Antibody variants against the ferric uptake regulation protein

The target is the ferric uptake regulation protein from Pseudomonadota: MPAMPALAALHDNAIRLIRDRDAIATAARVQVLRLLLATHATVSHQSLTQAALDEGQPLDKVTLYRVLDWLVAQGLAHSVTGQDRVRRFGIADVHHGHAHFECDACGQLFCLPERASLPMPAAPDGFEARRVDITIHGRCAACARTARSNVLT

The starting binder is an antibody Fv: VH: QVQLVQSGAEVKKPGASVKVSCKASGYTFTNYYMHWVRQAPGQGLEWMGYIDAKYGDTSYHQNFKDRVTMTRDTSISTAYMELSRLRSDDTAVYYCARALDPRPSTDAFEIWGQGTTVTVSS VL: DIVMSQSPSSLSASVGDRVTITCKSSQSLYYSFSNKNYLAWYQQKPGKSPKLLIYWASTLQSGVPDRFSGSGSGTDFTLTISSLQPEDFATYYCQQTLYSATFGQGTKLEIK

Computed backbone of the complex, before any changes:
Amino acid sequence: MPAMPALAALHDNAIRLIRDRDAIATAARVQVLRLLLATHATVSHQSLTQAALDEGQPLDKVTLYRVLDWLVAQGLAHSVTGQDRVRRFGIADVHHGHAHFECDACGQLFCLPERASLPMPAAPDGFEARRVDITIHGRCAACARTARSNVLT
Amino acid sequence: QVQLVQSGAEVKKPGASVKVSCKASGYTFTNYYMHWVRQAPGQGLEWMGYIDAKYGDTSYHQNFKDRVTMTRDTSISTAYMELSRLRSDDTAVYYCARALDPRPSTDAFEIWGQGTTVTVSS
Amino acid sequence: DIVMSQSPSSLSASVGDRVTITCKSSQSLYYSFSNKNYLAWYQQKPGKSPKLLIYWASTLQSGVPDRFSGSGSGTDFTLTISSLQPEDFATYYCQQTLYSATFGQGTKLEIK
Repeated sequence: MPAMPALAALHDNAIRLIRDRDAIATAARVQVLRLLLATHATVSHQSLTQAALDEGQPLDKVTLYRVLDWLVAQGLAHSVTGQDRVRRFGIADVHHGHAHFECDACGQLFCLPERASLPMPAAPDGFEARRVDITIHGRCAACARTARSNVLT
Repeated sequence: QVQLVQSGAEVKKPGASVKVSCKASGYTFTNYYMHWVRQAPGQGLEWMGYIDAKYGDTSYHQNFKDRVTMTRDTSISTAYMELSRLRSDDTAVYYCARALDPRPSTDAFEIWGQGTTVTVSS
Repeated sequence: DIVMSQSPSSLSASVGDRVTITCKSSQSLYYSFSNKNYLAWYQQKPGKSPKLLIYWASTLQSGVPDRFSGSGSGTDFTLTISSLQPEDFATYYCQQTLYSATFGQGTKLEIK
């Protein structure tokens, strides 16, 4: 079967992002970053493990955590922990902000687009802020439609 | 404000080459891949390939890989597509296009150039 | 390459009509990891560049009127125009975006 060129473009993009940090593009680093690039939502390590298995290129848990921590340290990924206490990971680029929407009904964490204006609260005098993480809590569009339908019936 | 402006129409003989330019404005050129798509008269759209504007790496559709060269000049935010050994069935409108998302897997094309008509005739 | 087949190849309709156009792919466009169907719809008027209407099968592009909608999953997709307007007479293309981009052959929508 022919290669999946759109996914091949993600492969090449992952290599370039890693090398832009003057780092070695190991197979595991490329695979994990490529998977993060393929989604606009945050994902758990379990979801990443299953995706790697489904591709026929499984990753052991130790390697996956090591790569994820490395990607976060390089600013290529970010992590967020939801109300369910599950740590999730997403791509950290200029087109995805540091803000998420967490749906109280379905529990999904959505990345907010860069275009959203996000406040930057001031740190106390003498403190040095490094980043701000914002999570909006509420009901996503799908769950809000379900709730609206139930009320009208 | 995001705009792709292409070079003007070209008339070529079989066996010649053509180089079409695509100048980007209103966004950070190096953050996106640039795609090229052509449309023969009365026909549908045919994807030709892309270039990574930042690093210059390319991926070409198999039908064009031996004849197409895509390049860019980041200093003037301009992409180029050169097609060599032209045949009469290369007569088409050639478009540059930018995807919605800088990640290639979401290659729905949000921004299109105006098109460049290339006519190949004896 | 994935083959994209549109139907019908052309149709005539009147202003106010509901129009449906179908697109069939030779392989599934669903990617379970992202939970998305990688299918886009474009409108093209004579002498103009294509205009993106819908991506991920059902997500309406910014600035596109809500009379346009997309549906379907896997291999079978539909573009619907709920109440046809004079400016909607054009050729419509589907495109798969999961692999090397492949377009359907187009559907020409003409005024009756």

The site includes the target's N-terminal loop, the helix running from Ala8 to Asp20, and a stretch from Leu35 to Ala51. It mixes small and hydrophobic side chains with polar ones such as Asn13, Arg16 and His40.

Binder residues carry H: for the heavy chain or L: for the light chain, and target residues have no prefix. Numbering is sequential along each chain rather than by an antibody scheme. All structures here are computed models, and all outcomes are predictions drawn from them.

Mutant 1. L:p.Phe33Leu replaces an aromatic ring in CDR-L1 with a smaller, branched side chain. The starting sequence, our first working design, has no reliable pose, so the old contacts are unknown. The edit is predicted to be damaging and is dropped. The mutant cannot be placed reliably either, leaving no contacts to explain the result.

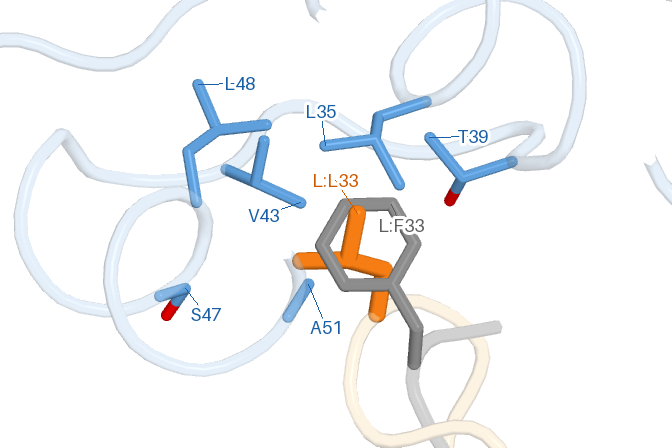
L:p.Phe33Leu, with the old side chain in gray, the new one in orange, and target Leu35, Thr39, Val43, Ser47, Leu48 and Ala51 in blue. These views use one predicted model apiece and draw its polar contacts as dashes; the text counts only contacts that most of the models share.

Mutant 2. H:p.Lys54Arg keeps a positive charge in CDR-H2 but spreads it over a broader group. The swap is predicted to be damaging, so lysine stays. With the pose still uncertain, we can only infer that charge alone does not make the two interchangeable.

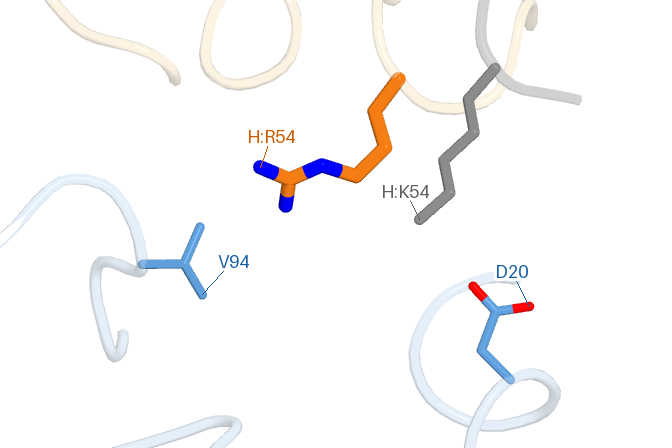
H:p.Lys54Arg with target Asp20 and Val94.

Mutant 3. H:p.Asp101Val and H:p.Pro104Ile put two branched hydrophobic residues into CDR-H3, replacing an acid and a proline whose partners are not yet defined. Together they are predicted to be damaging, and neither is kept. No dependable pose emerges, and their effects cannot be separated.

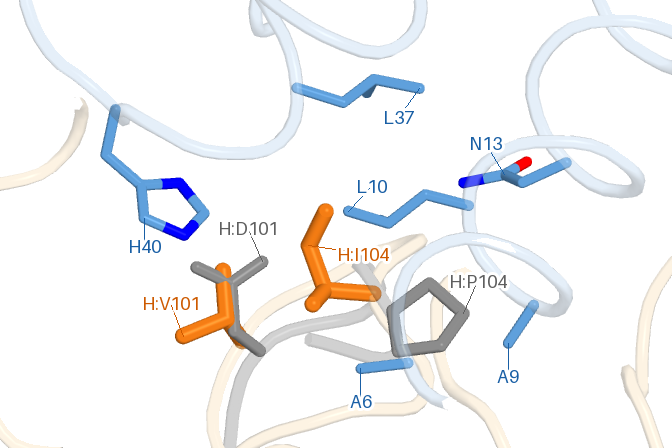
H:p.Asp101Val and H:p.Pro104Ile with target Ala6, Ala9, Leu10, Asn13, Leu37 and His40.

Mutant 4. H:p.Arg103Phe trades a CDR-H3 charge for an aromatic ring, while L:p.Ser34His enlarges a small CDR-L1 residue. The prediction is that the pair is damaging, so the working design stands. Neither version docks convincingly enough to show why.

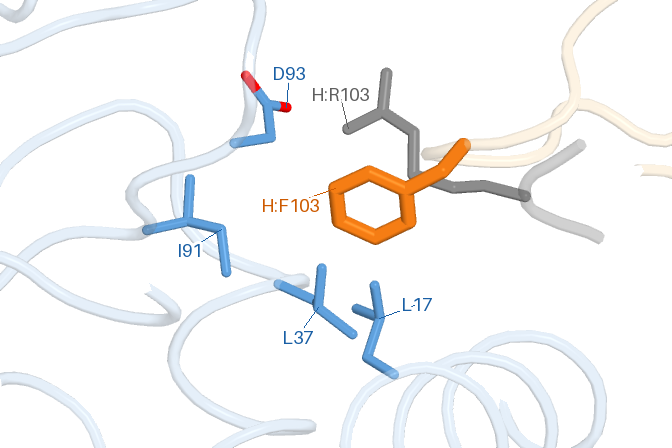
H:p.Arg103Phe with target Leu17, Leu37, Ile91 and Asp93, the old binder overlaid on the new pose.

Mutant 5. H:p.Asp101Glu lengthens a CDR-H3 acid, still without known partners, by one methylene group. This is predicted to be strongly advantageous, and the mutant becomes the working design. The complex now has a credible pose, in which H:Glu101 grazes His40. Extra reach may help the carboxylate approach the histidine, although so light a contact hardly explains so large a gain.

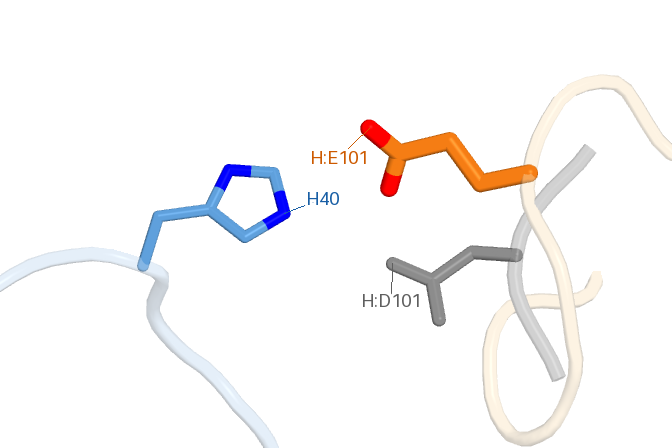
H:p.Asp101Glu with target His40.

Mutant 6. H:p.Asp52Asn neutralizes a CDR-H2 residue that brushes Asn13. On this background it is predicted to be damaging and is set aside. The asparagine makes no consistent target contact and the binder shifts: H:Tyr33 loses its packing against Ala9, while L:Tyr99 settles against Pro5. The cost may come from this rearrangement more than from the faint contact lost at the edited position.

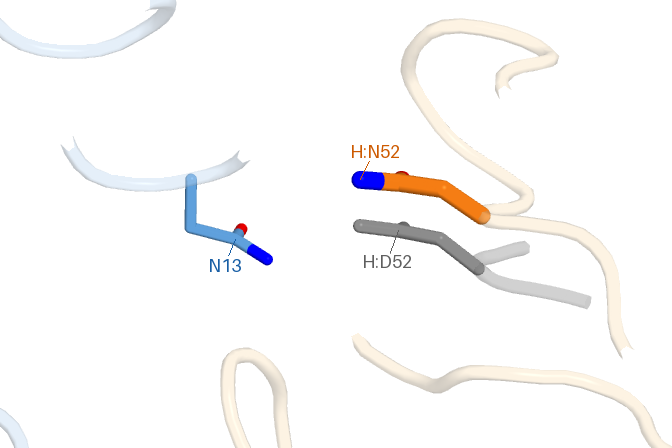
H:p.Asp52Asn with target Asn13.

Mutant 7. H:p.Tyr55Ile comes with L:p.Ser34Ala. The CDR-H2 tyrosine lies against Arg16 and Asp20 and hydrogen-bonds to the latter, while the serine only skims Ala38. The pair is predicted to be severely damaging and is discarded. The pose becomes unreliable. Isoleucine has neither tyrosine's flat ring nor its hydroxyl, which makes it the likelier cause, but the serine edit may contribute.

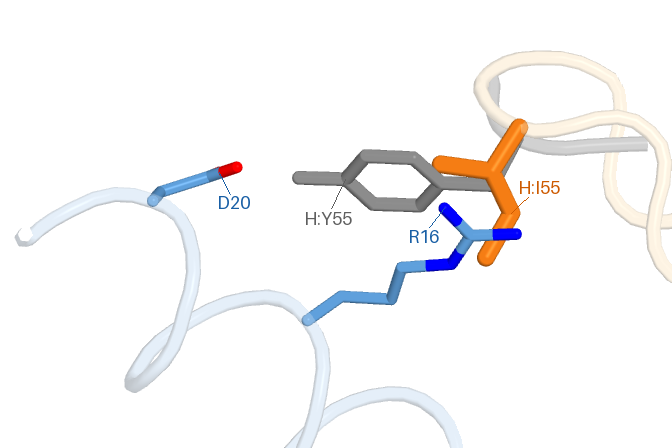
H:p.Tyr55Ile with target Arg16 and Asp20, the mutant overlaid on the earlier design's pose.

Mutant 8. H:p.Pro104Glu puts an acid in place of the CDR-H3 proline that now nestles against Leu10, Asn13 and Leu37. Predicted to be severely damaging, it leaves the binder without a clear placement, and proline stays. A charge is probably costly beside two leucines. Proline may also hold the loop in shape, which would fit the result of mutant 3, where isoleucine was one of two edits.

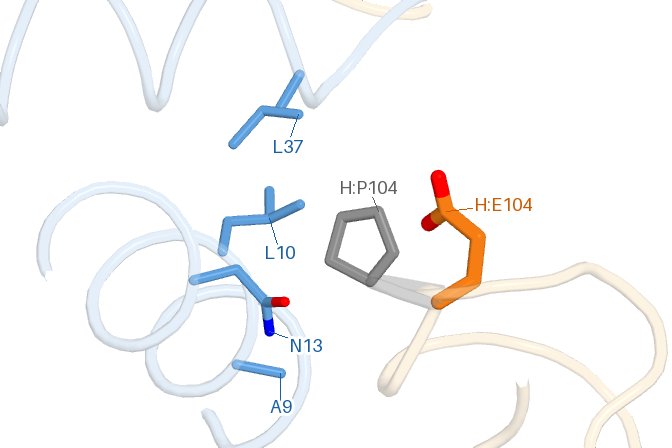
H:p.Pro104Glu with target Ala9, Leu10, Asn13 and Leu37, the mutant overlaid on the earlier design's pose.

Mutant 9. H:p.Ser59Trp enlarges a CDR-H2 residue that just reaches Pro5, and H:p.Arg103Leu replaces an arginine that hydrogen-bonds to Asn13. The combination is predicted to be highly damaging and is not kept. No trustworthy pose remains. Both hydrophobic replacements for H:Arg103 give up its side-chain hydrogen bonding, but neither is tested alone, and here the bulky tryptophan could also be responsible.

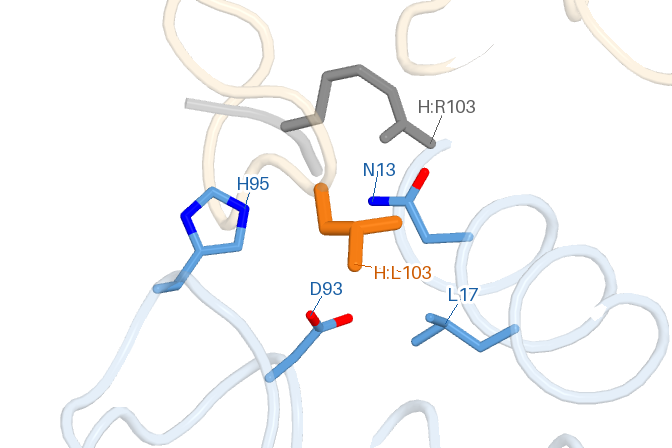
H:p.Arg103Leu with target Asn13, Leu17, Asp93 and His95.

Mutant 10. H:p.Glu110Gly removes a CDR-H3 acid with no lasting target contact, and L:p.Tyr99Asn shrinks a CDR-L3 residue resting on Pro2, Ala3 and Met4. The pair is predicted to be advantageous, and both edits join the working design. Neither new residue holds the target steadily, but L:Tyr31 gains packing against Met4, and L:Leu98 forms a backbone-to-backbone hydrogen bond with Ala6. Removing the ring may let the target's N-terminal loop settle differently, or glycine may relax CDR-H3.

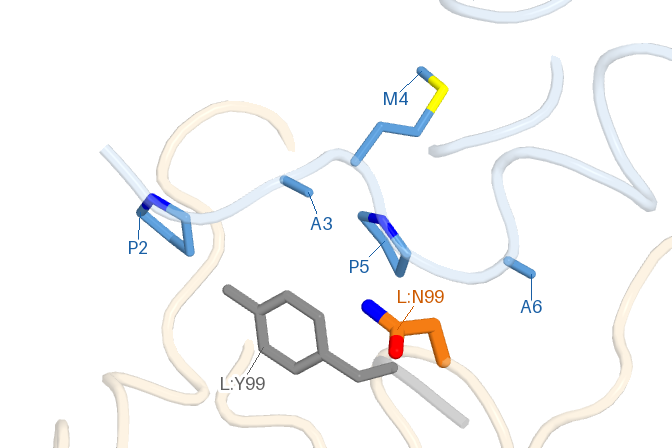
L:p.Tyr99Asn with target Pro2, Ala3, Met4, Pro5 and Ala6.

Mutant 11. L:p.Tyr30Phe and L:p.Tyr31Asn alter neighboring CDR-L1 tyrosines. The first makes glancing contact with Pro2, and the second presses against Met4 and Pro5. These edits are predicted to be severely damaging, so both tyrosines stay. The pose is no longer well defined. Aromatic rings pack well against proline, so losing the ring of L:Tyr31 is a plausible cause, though it is not isolated.

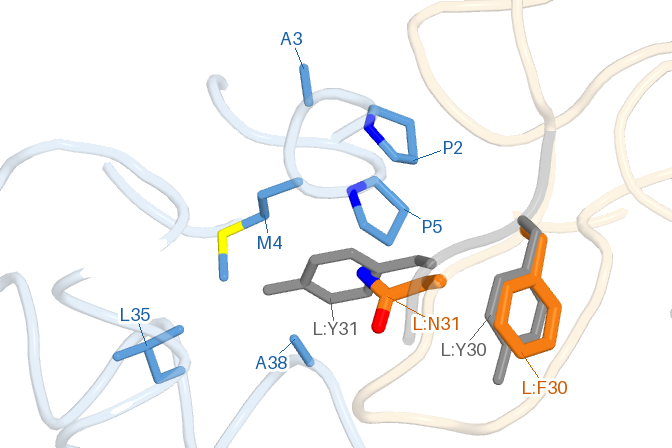
L:p.Tyr30Phe and L:p.Tyr31Asn with target Pro2 through Pro5, Leu35 and Ala38, the mutant overlaid on the earlier design's pose.

Mutant 12. H:p.Asp52Asn returns, this time with H:p.Asp107Phe in CDR-H3. H:Asp52 lightly touches Asn13, and H:Asp107 has no regular partner on the target. The result is predicted to be advantageous, and both edits are carried forward. H:Asn52 still only brushes Asn13, while H:Phe107 packs against Ala6. Elsewhere, H:Tyr50 gains packing against Ala9, H:Tyr55 does so against Asp20, and H:Lys54 forms a salt bridge with Asp20. H:Tyr33 loses its contacts with Ala9 and Asn13, and a close approach of like charges between H:Asp57 and Asp12 disappears. Given mutant 6, the phenylalanine's nonpolar contact seems the likelier source of the gain, but the background has changed too.

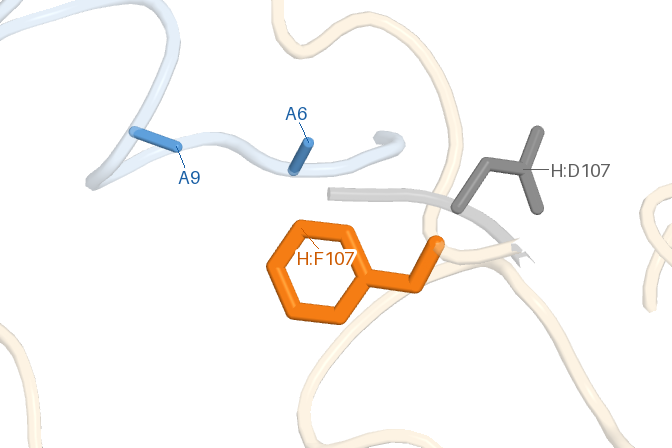
H:p.Asp107Phe with target Ala6 and Ala9.

Mutant 13. L:p.Tyr31Arg replaces the ring lying on Met4 and Pro5, and L:p.Asn35Tyr enlarges a CDR-L1 residue that grazes Ala142. This pair is predicted to be highly damaging and is dropped. The arginine scarcely reaches Met4, the new tyrosine leans on Gln108, and the binder moves. L:Tyr38 and L:Leu98 lose their packing against Pro5, and H:Arg103 loses a hydrogen bond to the Leu36 backbone. Like mutant 11, this suggests that L:Tyr31 helps seat the target's N-terminal loop, although a second edit again clouds the inference.

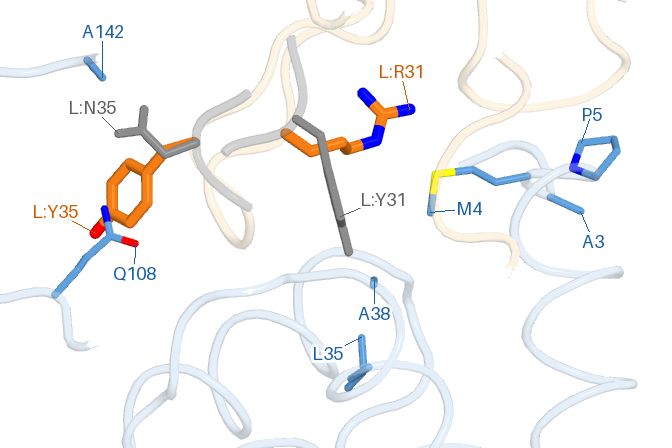
L:p.Tyr31Arg and L:p.Asn35Tyr with target residues including Met4, Pro5, Gln108 and Ala142.

Mutant 14. L:p.Trp56Asp exchanges a CDR-L2 tryptophan resting against His40 for a small acid. The edit is predicted to be tolerated, with essentially no change, and the working design keeps its tryptophan. Aspartate finds no steady partner, and the salt bridge from H:Lys54 to Asp20 is also lost. Those two contacts may contribute little, or their loss may be offset in a way the contacts do not show.

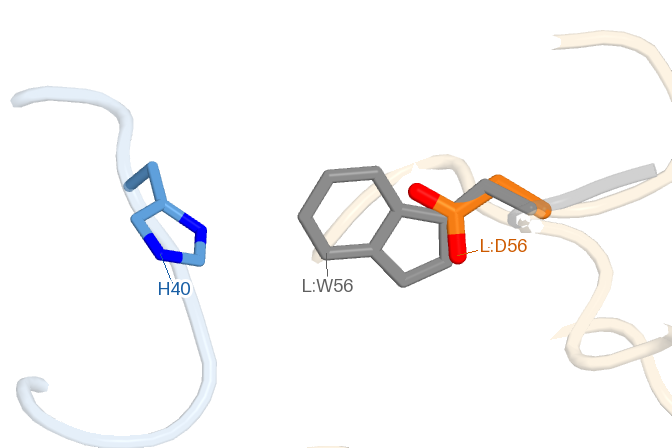
L:p.Trp56Asp with target His40.

The best design overall is mutant 12, which has a confidently modelled interface and is predicted to be far better than the start. It carries H:p.Asp52Asn, H:p.Asp101Glu, H:p.Asp107Phe, H:p.Glu110Gly and L:p.Tyr99Asn.

Its sequence is: VH: QVQLVQSGAEVKKPGASVKVSCKASGYTFTNYYMHWVRQAPGQGLEWMGYINAKYGDTSYHQNFKDRVTMTRDTSISTAYMELSRLRSDDTAVYYCARALEPRPSTFAFGIWGQGTTVTVSS VL: DIVMSQSPSSLSASVGDRVTITCKSSQSLYYSFSNKNYLAWYQQKPGKSPKLLIYWASTLQSGVPDRFSGSGSGTDFTLTISSLQPEDFATYYCQQTLNSATFGQGTKLEIK

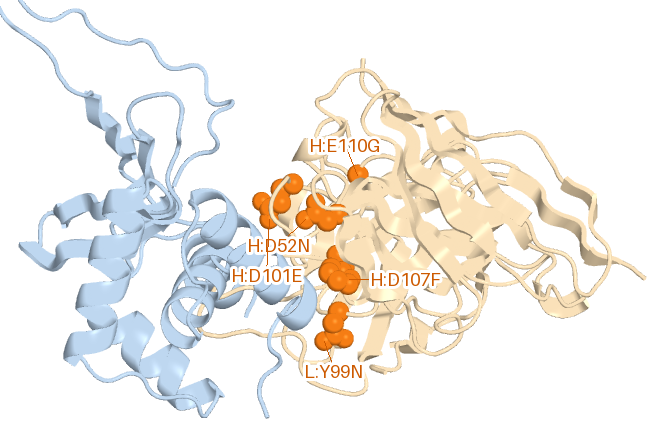
The final complex, with the target in pale blue, the binder in pale orange, and side chains that differ from the start as orange spheres.

So what does this target want from a binder? In CDR-H3, the predictions favor the longer acid H:Glu101, which ends up hydrogen-bonded to His40, and the compact, uncharged H:Pro104 against Ala9, Leu10 and Asn13. Single edits support both. Paired edits also point to the nonpolar H:Phe107 on Ala6 and to H:Arg103, which donates hydrogen bonds to the backbone of Leu36, Leu37 and Thr39.

On either side, the models favor tyrosines: H:Tyr55 against Arg16 and Asp20, and L:Tyr31 against Met4 and Pro5, where L:Tyr38 and L:Leu98 add to the packing around the proline. L:Phe33 covers the largely hydrophobic patch around Leu35, Val43 and Leu48, while H:Asp57 and H:Lys54 complement the charges of Arg16 and Asp20. The ring of L:Trp56 appears dispensable.

The predictions argue against an acid in place of H:Pro104 and, less directly, against removing the rings of H:Tyr55 and L:Tyr31 or making H:Arg103 hydrophobic. Even conservative swaps deserve care, since L:p.Phe33Leu and H:p.Lys54Arg are each predicted to be damaging in the starting design.